# Reading a Nanobody Interface, One Swap at a Time

The target is a DUF2508 domain-containing protein from Bacillota, and the binder is a nanobody.

Target sequence: MAKKCNGDRPKKDDKSILKEIEEAKEELQIAEKAFQWAKNEPEEIDAAIARLEAAMIRYNVLIRKAKDMGIKKEIWPQ

Starting nanobody sequence: QVQLVESGGGLVQAEGSLRLSCLVSGDVFRLYFMGWYRQAPGKQREFVARIFADGSINYADSVRGRFTISKDNSKKTLYLQMGSLQPEDTAVYYCRLLANNIYWGQGTQVTVSS

Structure prediction before any mutation:
Amino acid sequence: MAKKCNGDRPKKDDKSILKEIEEAKEELQIAEKAFQWAKNEPEEIDAAIARLEAAMIRYNVLIRKAKDMGIKKEIWPQ
Amino acid sequence: QVQLVESGGGLVQAEGSLRLSCLVSGDVFRLYFMGWYRQAPGKQREFVARIFADGSINYADSVRGRFTISKDNSKKTLYLQMGSLQPEDTAVYYCRLLANNIYWGQGTQVTVSS
């Protein structure tokens, strides 16, 4: 039987982690913009770097979890 | 994949100089900065110097005027020229890249004797 492109929704747990991934991507984008702004702000640069690192770590953890759950979303950014 | 290999550490007398090198292998993209950190015995790892993708540079106050960070893009190498070394500069020095991921080297020992 050939698999069709519609009708299969992720399991409940799959939808939850996909939502978390999307939220983590949004935070990563925000953290990157904050970093670019903070390069010329000596009092802000260390905090902006820490925020960017945390966002990257969170995103990478979520991507690994999704792969471990067998989620096959081909457009994972990296 | 991406690897960072530090070299150039060693034992040096106070007021001496060393140049650390960090060879970057693999393809790095979305670079934010490259930098040096250090960890002295019994202390937390601390920032030393960084060079941003646009070429601007930050130094920790404790090394400003004595250390110079630079890079050679053709050799894919980050440098730290350390001058006027003091015993307080004794530490393991780590190369770091913040880019598409967070990368750390394994570290190179610098020991400054009185």
């Amino acid at each position: 039987m050939a698999k069709k492109c519609n009708g299969d929704r992720p399991k409940k747990d799959d939808k939850s982690i996909l939502k978390e991934i999307e939220e983590a991507k949004e935070e990563l984008q925000i953290a990157e913009k904050a970093f670019q702004w903070a390069k010329n702000e000596p009092e802000e640069i260390d905090a902006a770097i820490a925020r960017l690192e945390a966002a990257m770590i969170r995103y990478n953890v979520l991507i690994r979890k999704a792969k471990d759950m067998g989620i096959k979303k081909e457009i994972w950014p990296q | 994949q991406v690897q960072l290999v530090e070299s150039g550490g060693g034992l040096v007398q106070a007021e001496g100089s060393l140049r650390l090198s960090c060879l970057v292998s693999g393809d790095v993209f979305r670079l934010y900065f490259m930098g040096w950190y250090r960890q002295a015995p019994g202390k937390q790892r601390e920032f030393v110097a960084r060079i941003f993708a646009d070429g601007s540079i930050n130094y920790a106050d404790s090394v400003r005027g004595r250390f110079t960070i630079s890079k050679d893009n053709s050799k894919k190498t980050l440098y730290l020229q350390m001058g006027s070394l003091q015993p307080e500069d004794t530490a393991v020095y780590y190369c770091r890249l913040l880019a598409n991921n967070i990368y750390w080297g394994q570290g190179t020992q610098v020991t400054v004797s009185s």

Residues are numbered sequentially along each chain, so the nanobody numbers may differ from antibody schemes. Every swap is made in the nanobody. All structures and all verdicts on binding here are computed, not measured.

The target's site is helical, formed by residues between Glu32 and Asn40 and between Ile45 and Asn60. Greasy side chains (Phe35, Ile45, Ile49, Leu52, Met56, Ile57) sit among charged ones (Glu32, Lys39, Asp46, Glu53).

In the starting model, the nanobody's CDR1 places Tyr32 against Glu32, Phe35 and Leu52, and Phe33 against Phe35 and Ile49. In CDR2, Phe52 covers Phe35, Lys39 and Ile45, while Arg50 and Asp54 form salt bridges with Asp46 and Lys39. In CDR3, Arg96 pairs with Glu53, Leu98 meets Leu52 and Met56, Asn101 hydrogen-bonds to Asn60, and Ile102 rests on Glu53, Met56 and Ile57.

Each candidate below changes the incumbent, the best design so far. Try to guess each answer before reading it.

## CDR1 Tyr32, facing Glu32, Phe35 and Leu52

What happens when Y32V + N101E changes both ends of the interface?

Result: predicted affinity falls sharply, and the incumbent stays. Tyr32 had covered Glu32, Phe35 and Leu52, and Asn101 had bonded to the target's Asn60; the model finds no reliable placement for either replacement. Valine is smaller and has no ring, which may leave the greasy patch poorly covered, but the two swaps cannot be separated.

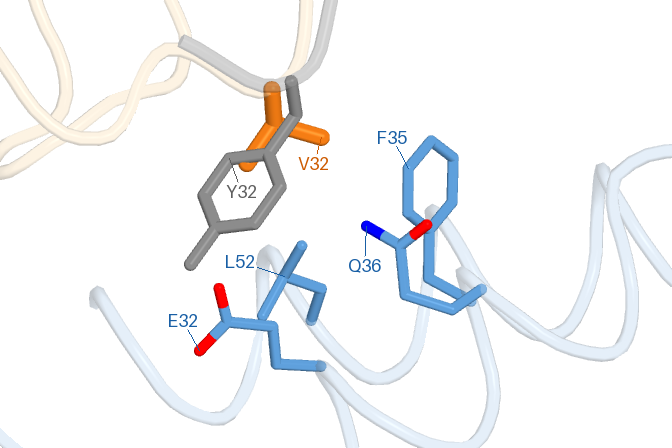
Close-up of Y32V near the target's Glu32, Phe35, Gln36 and Leu52, with the old side chain gray, the new one orange and the target's residues blue. Here and below, any dashes link polar atoms that lie close in one sampled model; only those that persist from model to model count as bonds in the text.

Can a larger aliphatic side chain stand in for the ring, as in Y32L?

Result: the swap is disfavored by the calculation, by a plain margin, and the incumbent stays. Leu32 still touches the target's Glu32, Phe35 and Leu52, and the binder's Arg30 even gains a salt bridge with Glu32. The contact list therefore does not explain the loss; one possibility is that the lost aromatic ring and hydroxyl matter.

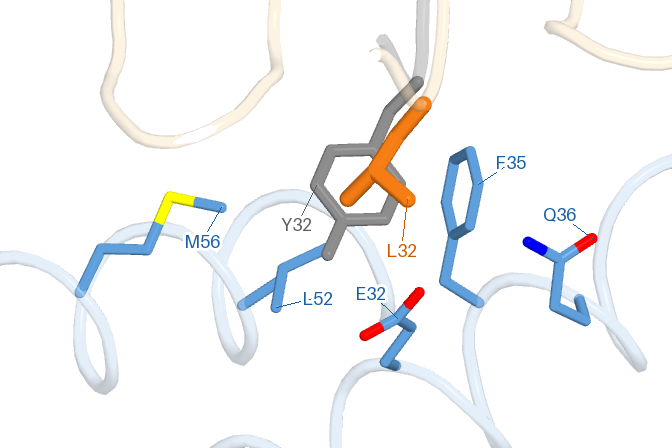
Close-up of Y32L with the target's Glu32, Phe35, Gln36, Leu52 and Met56.

How does the site receive two acids, Y32E + L98E?

Result: predicted binding is plainly reduced, and the incumbent stays. Tyr32 and Leu98 had both packed on the target's Leu52, with Leu98 also reaching Met56. Neither glutamate is placed with confidence. Negative charge probably suits this greasy surface badly, especially with the target's own Glu32 and Glu53 nearby, though the pair doesn't show which swap costs more.

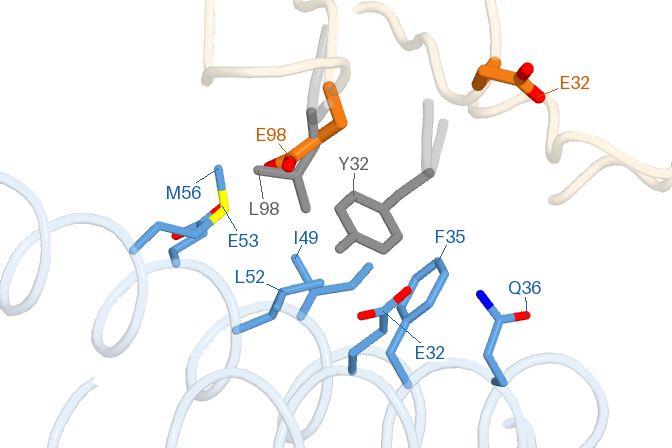
Close-up of Y32E and L98E, laid onto the earlier design's pose, with the target's Glu32, Phe35, Gln36, Ile49, Leu52, Glu53 and Met56.

## CDR2, along Phe35, Lys39 and Ile45

What does F52Y + N58K do, adding a hydroxyl at one position and a positive charge at another?

Result: predicted affinity rises, and this candidate becomes the incumbent. Tyr52 keeps Phe52's packing on the target's Phe35, Lys39 and Ile45. Position 58 moves from a glancing touch on Ile45 to one on Pro42, and the binder's Tyr32 now also reaches Met56. Tyrosine keeps the ring while adding polarity, which may suit a patch that mixes greasy and charged residues. The credit remains shared.

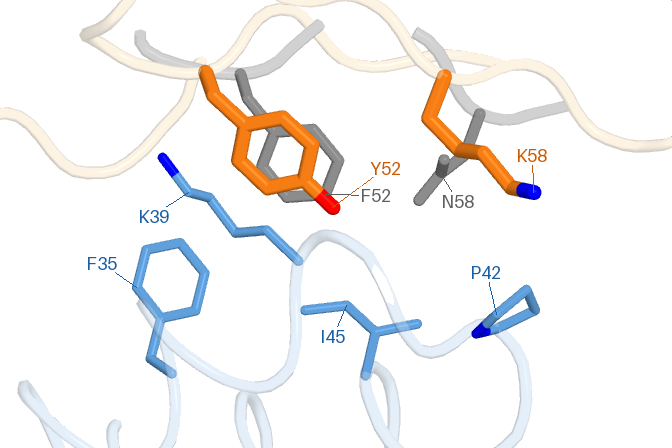
Close-up of F52Y and N58K with the target's Phe35, Lys39, Pro42 and Ile45.

## Arg50 and Arg96, facing Asp46 and Glu53

Are both arginines needed, or will R50H + R96K do?

Result: predicted binding is essentially unchanged, and the incumbent stays. His50 gives up the salt bridge with the target's Asp46 and only grazes Ile49, while Lys96 keeps the salt bridge with Glu53. The binder's Tyr52 also loses its contact with Lys39. A plausible reading is that the Asp46 bridge adds little, while a positive charge at position 96 can be supplied by either residue.

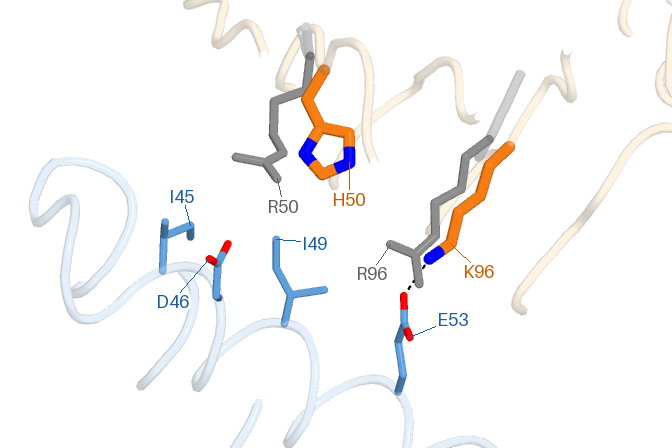
Close-up of R50H and R96K with the target's Ile45, Asp46, Ile49 and Glu53.

What if position 50 keeps its charge while CDR3 gains a ring, in R50K + I102F?

Result: the pair is predicted to be severely damaging, and the incumbent stays. Arg50 had paired with the target's Asp46 and Ile102 had packed on Glu53 and Ile57; neither new side chain settles into a dependable position. Phenylalanine is bulkier than isoleucine and may not fit where Ile102 sat, but this pairing alone cannot assign the blame.

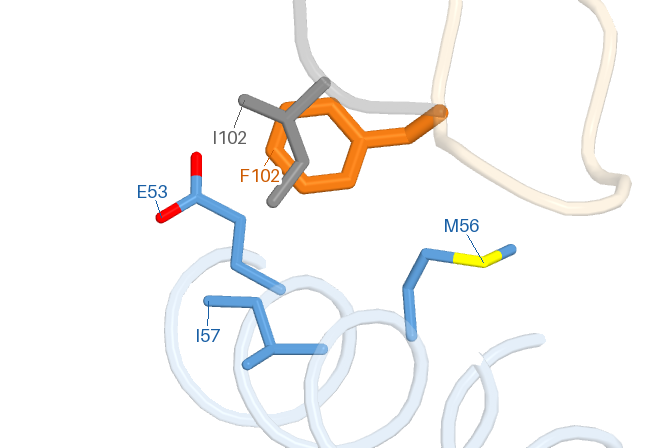
Close-up of I102F with the target's Glu53, Met56 and Ile57.

## CDR1 Phe33, facing Phe35 and Ile49

Could F33K profit from the acidic Glu53 close by?

Result: predicted affinity drops by a large margin, and the incumbent stays. Lys33 does form a salt bridge with the target's Glu53 and still touches Ile49, but the contact with Phe35 disappears and the whole pose shifts. The binder's Tyr32 trades Glu32 for Ile49, and Tyr52 lets go of Phe35 and Lys39. One new charge pair apparently doesn't repay the lost aromatic packing.

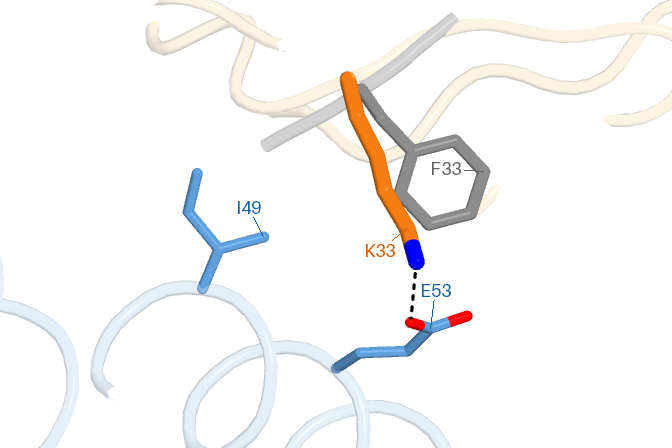
Close-up of F33K, with the old binder laid onto the new pose, and the target's Ile49 and Glu53.

## CDR2 residues 52 to 54, near Lys39

How much do the side chains of this loop contribute, judging by Y52N + D54G?

Result: the candidate is strongly disfavored by the calculation, and the incumbent stays. Tyr52 had covered the target's Phe35, Lys39 and Ile45, and Asp54 had held a salt bridge with Lys39. The model cannot place the replacements with confidence. Asparagine has no ring and glycine has no charge, so both kinds of contact are probably weakened, in shares that remain unknown.

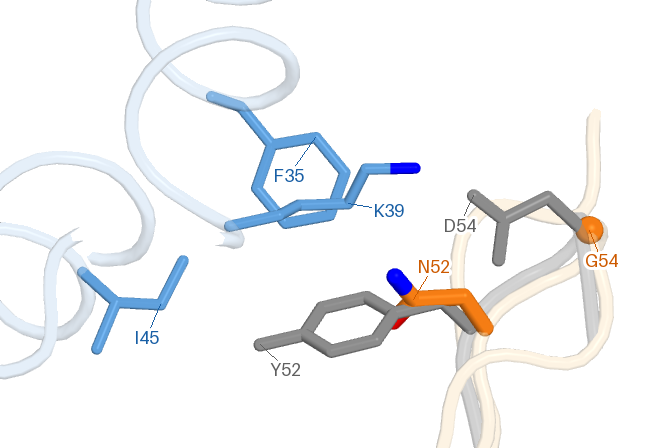
Close-up of Y52N and D54G, laid onto the earlier design's pose, with the target's Phe35, Lys39 and Ile45.

Does the residue between them matter, as tested by A53S?

Result: the swap is predicted to be tolerated, with no real change, and the incumbent stays. Neither Ala53 nor Ser53 makes a lasting contact with the target. A small polar side chain in place of a small nonpolar one would be expected to matter little here.

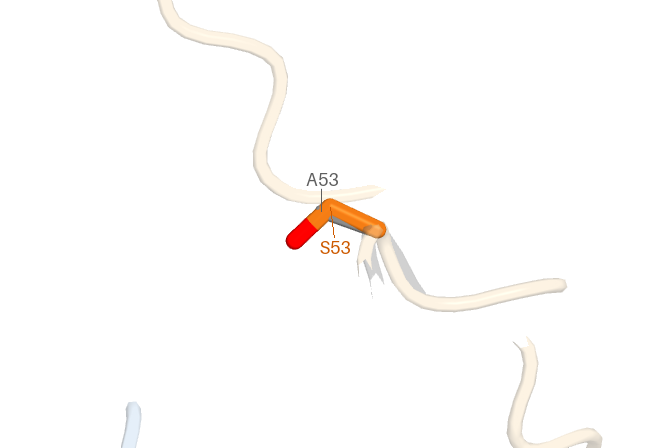
Close-up of A53S, where no target residue is close enough to be drawn.

## CDR1 and CDR3 around Met56 and Asn60

Does leucine fare differently against the newer incumbent, in Y32L + A99S?

Result: predicted affinity decreases plainly, and the incumbent stays. Tyr32 had touched the target's Glu32, Phe35, Leu52 and Met56; Leu32 keeps only Phe35. Position 99 merely brushes Met56 before and after. The smaller, ringless side chain is the likelier source of the loss, in line with the earlier Y32L result.

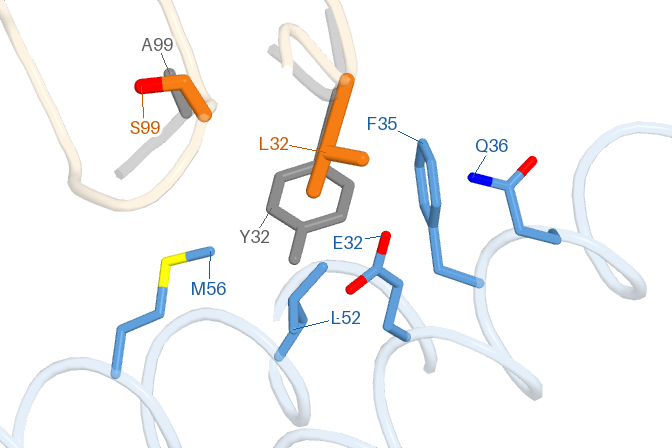
Close-up of Y32L and A99S with the target's Glu32, Phe35, Gln36, Leu52 and Met56.

What if A53S returns together with a swap that removes a side chain, N101G?

Result: predicted binding is improved, and this candidate becomes the incumbent. Asn101's hydrogen bond to the target's Asn60 is gone, Gly101 only skims Met56, and the binder's Tyr32 also loses Met56. These contacts do not explain the gain. Because A53S alone changed nothing against the same incumbent, N101G probably carries it.

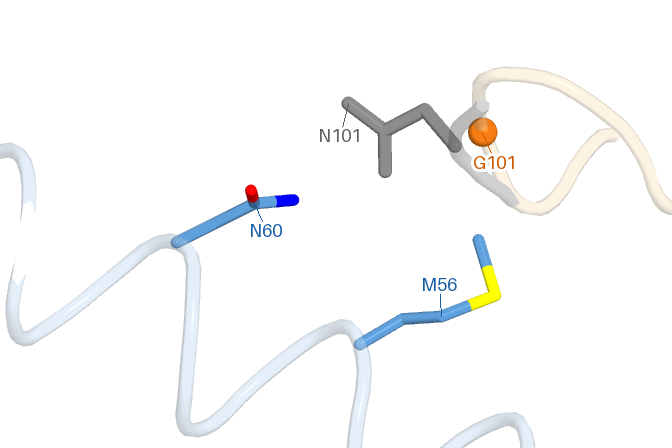
Close-up of N101G with the target's Met56 and Asn60.

Position 101 is now bare, so what does a large aromatic do there, in G101W?

Result: the swap is predicted to be advantageous, and it gives a new incumbent. Trp101 packs on the target's Met56, Ile57 and Asn60, where Gly101 had almost nothing, and the binder's Tyr32 regains Met56. A broad aromatic surface over greasy residues is a likely reason.

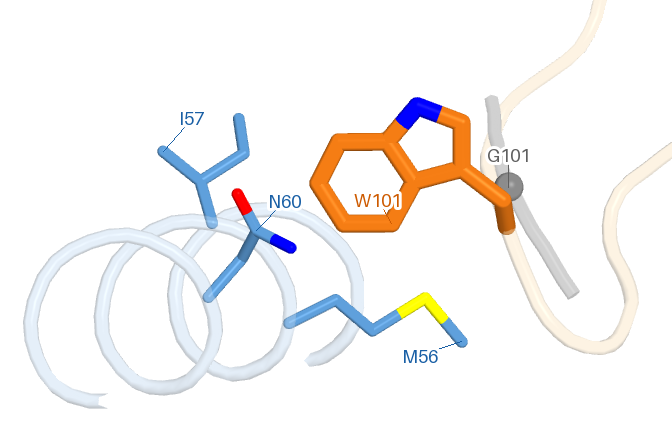
Close-up of G101W with the target's Met56, Ile57 and Asn60.

## CDR2 residues 54 and 58, near Lys39 and Pro42

Would two more tryptophans help, as D54W + K58W?

Result: predicted affinity falls far, and the incumbent stays. Trp54 packs on the target's Phe35 and Lys39 but forfeits Asp54's salt bridge with Lys39, and Trp58 packs on Pro42. Elsewhere, the binder's Phe33 loses Phe35 and Tyr52 loses Lys39. Extra bulk may be displacing established packing, though the pair alone does not say which tryptophan is responsible.

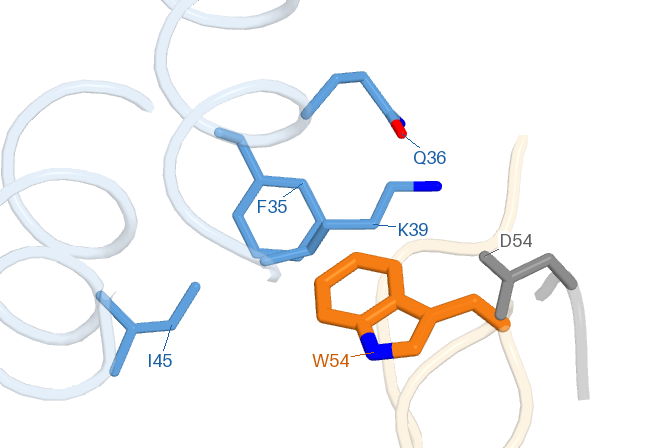
Close-up of D54W with the target's Phe35, Gln36, Lys39 and Ile45.

## CDR3 Ile102, facing Glu53 and Ile57

How do two hydroxyl-bearing rings behave in F33Y + I102Y?

Result: the pair is heavily disfavored by the calculation, and the incumbent stays. Phe33 had packed on the target's Phe35 and Ile49, and Ile102 on Glu53 and Ile57; neither tyrosine gets a trustworthy position. Added polarity at 33 and added bulk at 102 are both plausible problems.

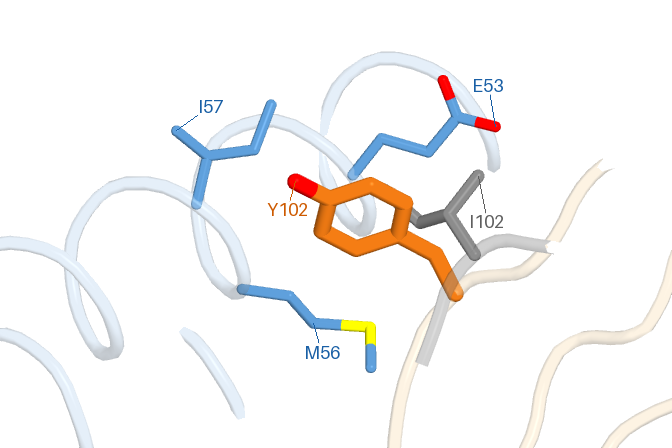
Close-up of I102Y with the target's Glu53, Met56 and Ile57.

Is trimming gentler than enlarging, in Y32V + I102V?

Result: predicted binding is greatly reduced, and the incumbent stays. Tyr32 now also hydrogen-bonds to the target's Glu32, besides packing on Glu32, Phe35, Leu52 and Met56. Valine cannot make that side-chain hydrogen bond, and the model is unsure where either valine goes. The smaller side chains probably cover less greasy surface, but the pair leaves their shares open.

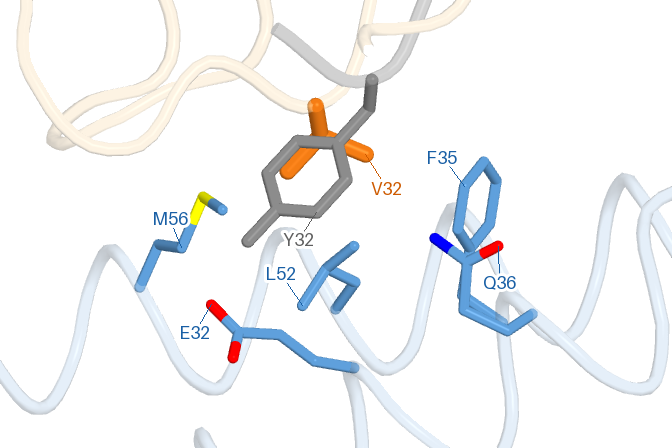
Close-up of Y32V with the target's Glu32, Phe35, Gln36, Leu52 and Met56.

Can position 102 take a positive charge beside Glu53, in R96K + I102R?

Result: the candidate is predicted to be very damaging, and the incumbent stays. The salt bridge from Arg96 to the target's Glu53 and the packing of Ile102 on Glu53 and Ile57 are both replaced by uncertain placements. Since R96K was tolerated earlier alongside R50H, I102R is the likelier burden, perhaps because it puts charge against Ile57.

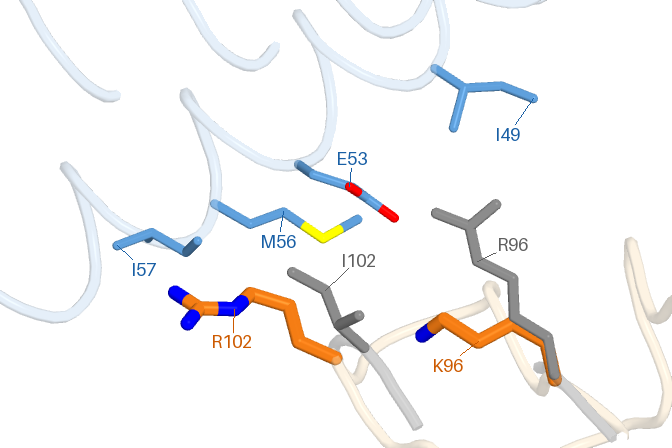
Close-up of I102R and R96K, laid onto the earlier design's pose, with the target's Ile49, Glu53, Met56 and Ile57.

## Back across the site, from Lys39 to Met56

What do two modest changes do together, in F33Y + D54N?

Result: predicted affinity falls steeply, and the incumbent stays. Tyr33 packs on the target's Ile49 and Glu53 and hydrogen-bonds to Glu53, but loses Phe35. Asn54 swaps the Lys39 salt bridge for a hydrogen bond to Asn40. The pose shifts: Lys58 gains a salt bridge with Asp46, yet Arg96 loses Glu53 and Trp101 loses Met56. The new polar contacts seemingly fail to make up for the old ones.

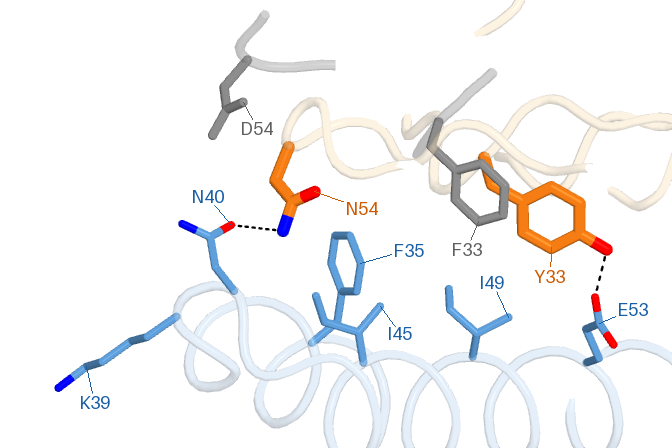
Close-up of F33Y and D54N with the target's Phe35, Lys39, Asn40, Ile45, Ile49 and Glu53.

What does K58W do by itself?

Result: predicted binding is about the same, and the incumbent stays. Lys58 only brushes the target's Lys39 and Asn40, while Trp58 packs on Asn40 and Pro42. The added contact brings no predicted gain, perhaps because this edge contributes little. It also makes D54W the likelier cause of the earlier double-tryptophan loss.

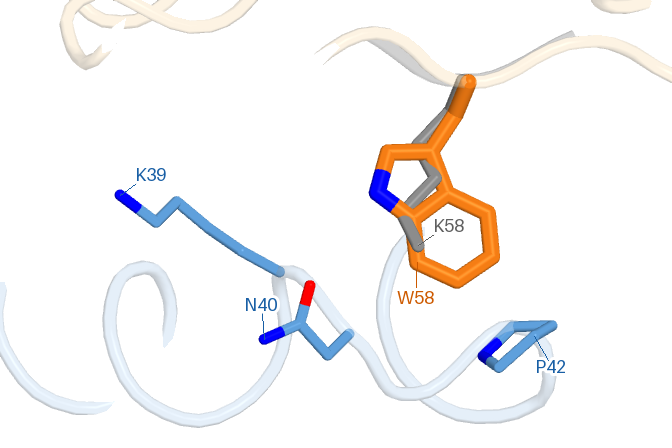
Close-up of K58W with the target's Lys39, Asn40 and Pro42.

Does a ring improve on leucine in L98F?

Result: the swap is predicted to be highly damaging, and the incumbent stays. Phe98 keeps the target's Leu52 and Met56 and adds Glu53, so its own contacts don't explain the drop. The binder's Ile102 does move from Ile57 to Met56, which hints that the bulkier ring disturbs its neighbor.

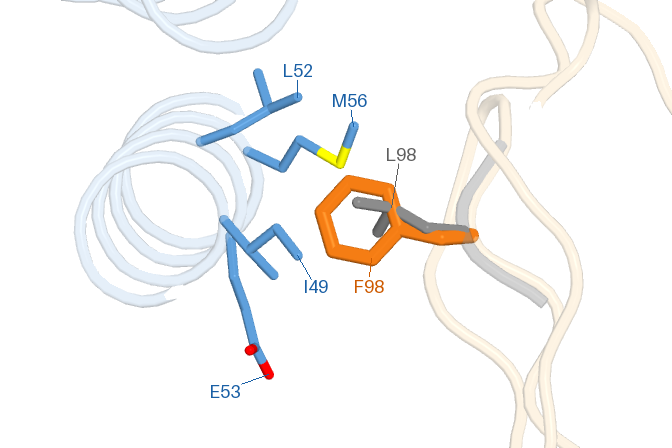
Close-up of L98F with the target's Ile49, Leu52, Glu53 and Met56.

## The design that emerges

Final nanobody sequence: QVQLVESGGGLVQAEGSLRLSCLVSGDVFRLYFMGWYRQAPGKQREFVARIYSDGSIKYADSVRGRFTISKDNSKKTLYLQMGSLQPEDTAVYYCRLLANWIYWGQGTQVTVSS

The best design overall is the incumbent set by G101W. Relative to the start it carries F52Y + A53S + N58K + N101W, and its predicted affinity is far higher, with a confidently modelled interface.

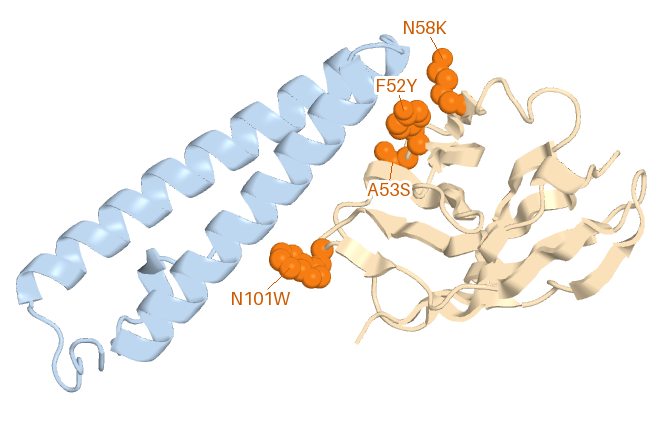
The whole final complex, with the target pale blue, the binder pale orange and the side chains that differ from the start shown as orange spheres.

## What this target wants from a binder

The predictions favor aromatic residues over the target's greasy helical surface, each suited to its place. Tyrosine is preferred at position 32: leucine alone lowers predicted affinity, and candidates with valine or glutamate there also lose. Position 33 favors phenylalanine; lysine fails alone, and tyrosine fails in both of its pairings. At position 52, tyrosine serves well, though its gain arrived with N58K.

In CDR3, tryptophan at 101 is the clearest single gain, covering Met56, Ile57 and Asn60. Leucine suits 98, where phenylalanine is strongly disfavored. Isoleucine looks best at 102: phenylalanine, tyrosine, valine and arginine all appear in losing candidates, though always with a partner swap.

Among the charges, an acid at 54 facing Lys39 and a base at 96 facing Glu53 look worth keeping. The evidence at 54 comes only from paired swaps, and lysine at 96 seems acceptable. Arg50's bridge to Asp46 appears dispensable, since R50H + R96K changes little. Positions 53 and 58 tolerate the single swaps tried.

What to avoid, on these predictions, is charge in place of the greasy and aromatic contacts, and bulk added where packing is already settled. A new contact is no guarantee either: F33K and L98F both gain one and still fall far behind.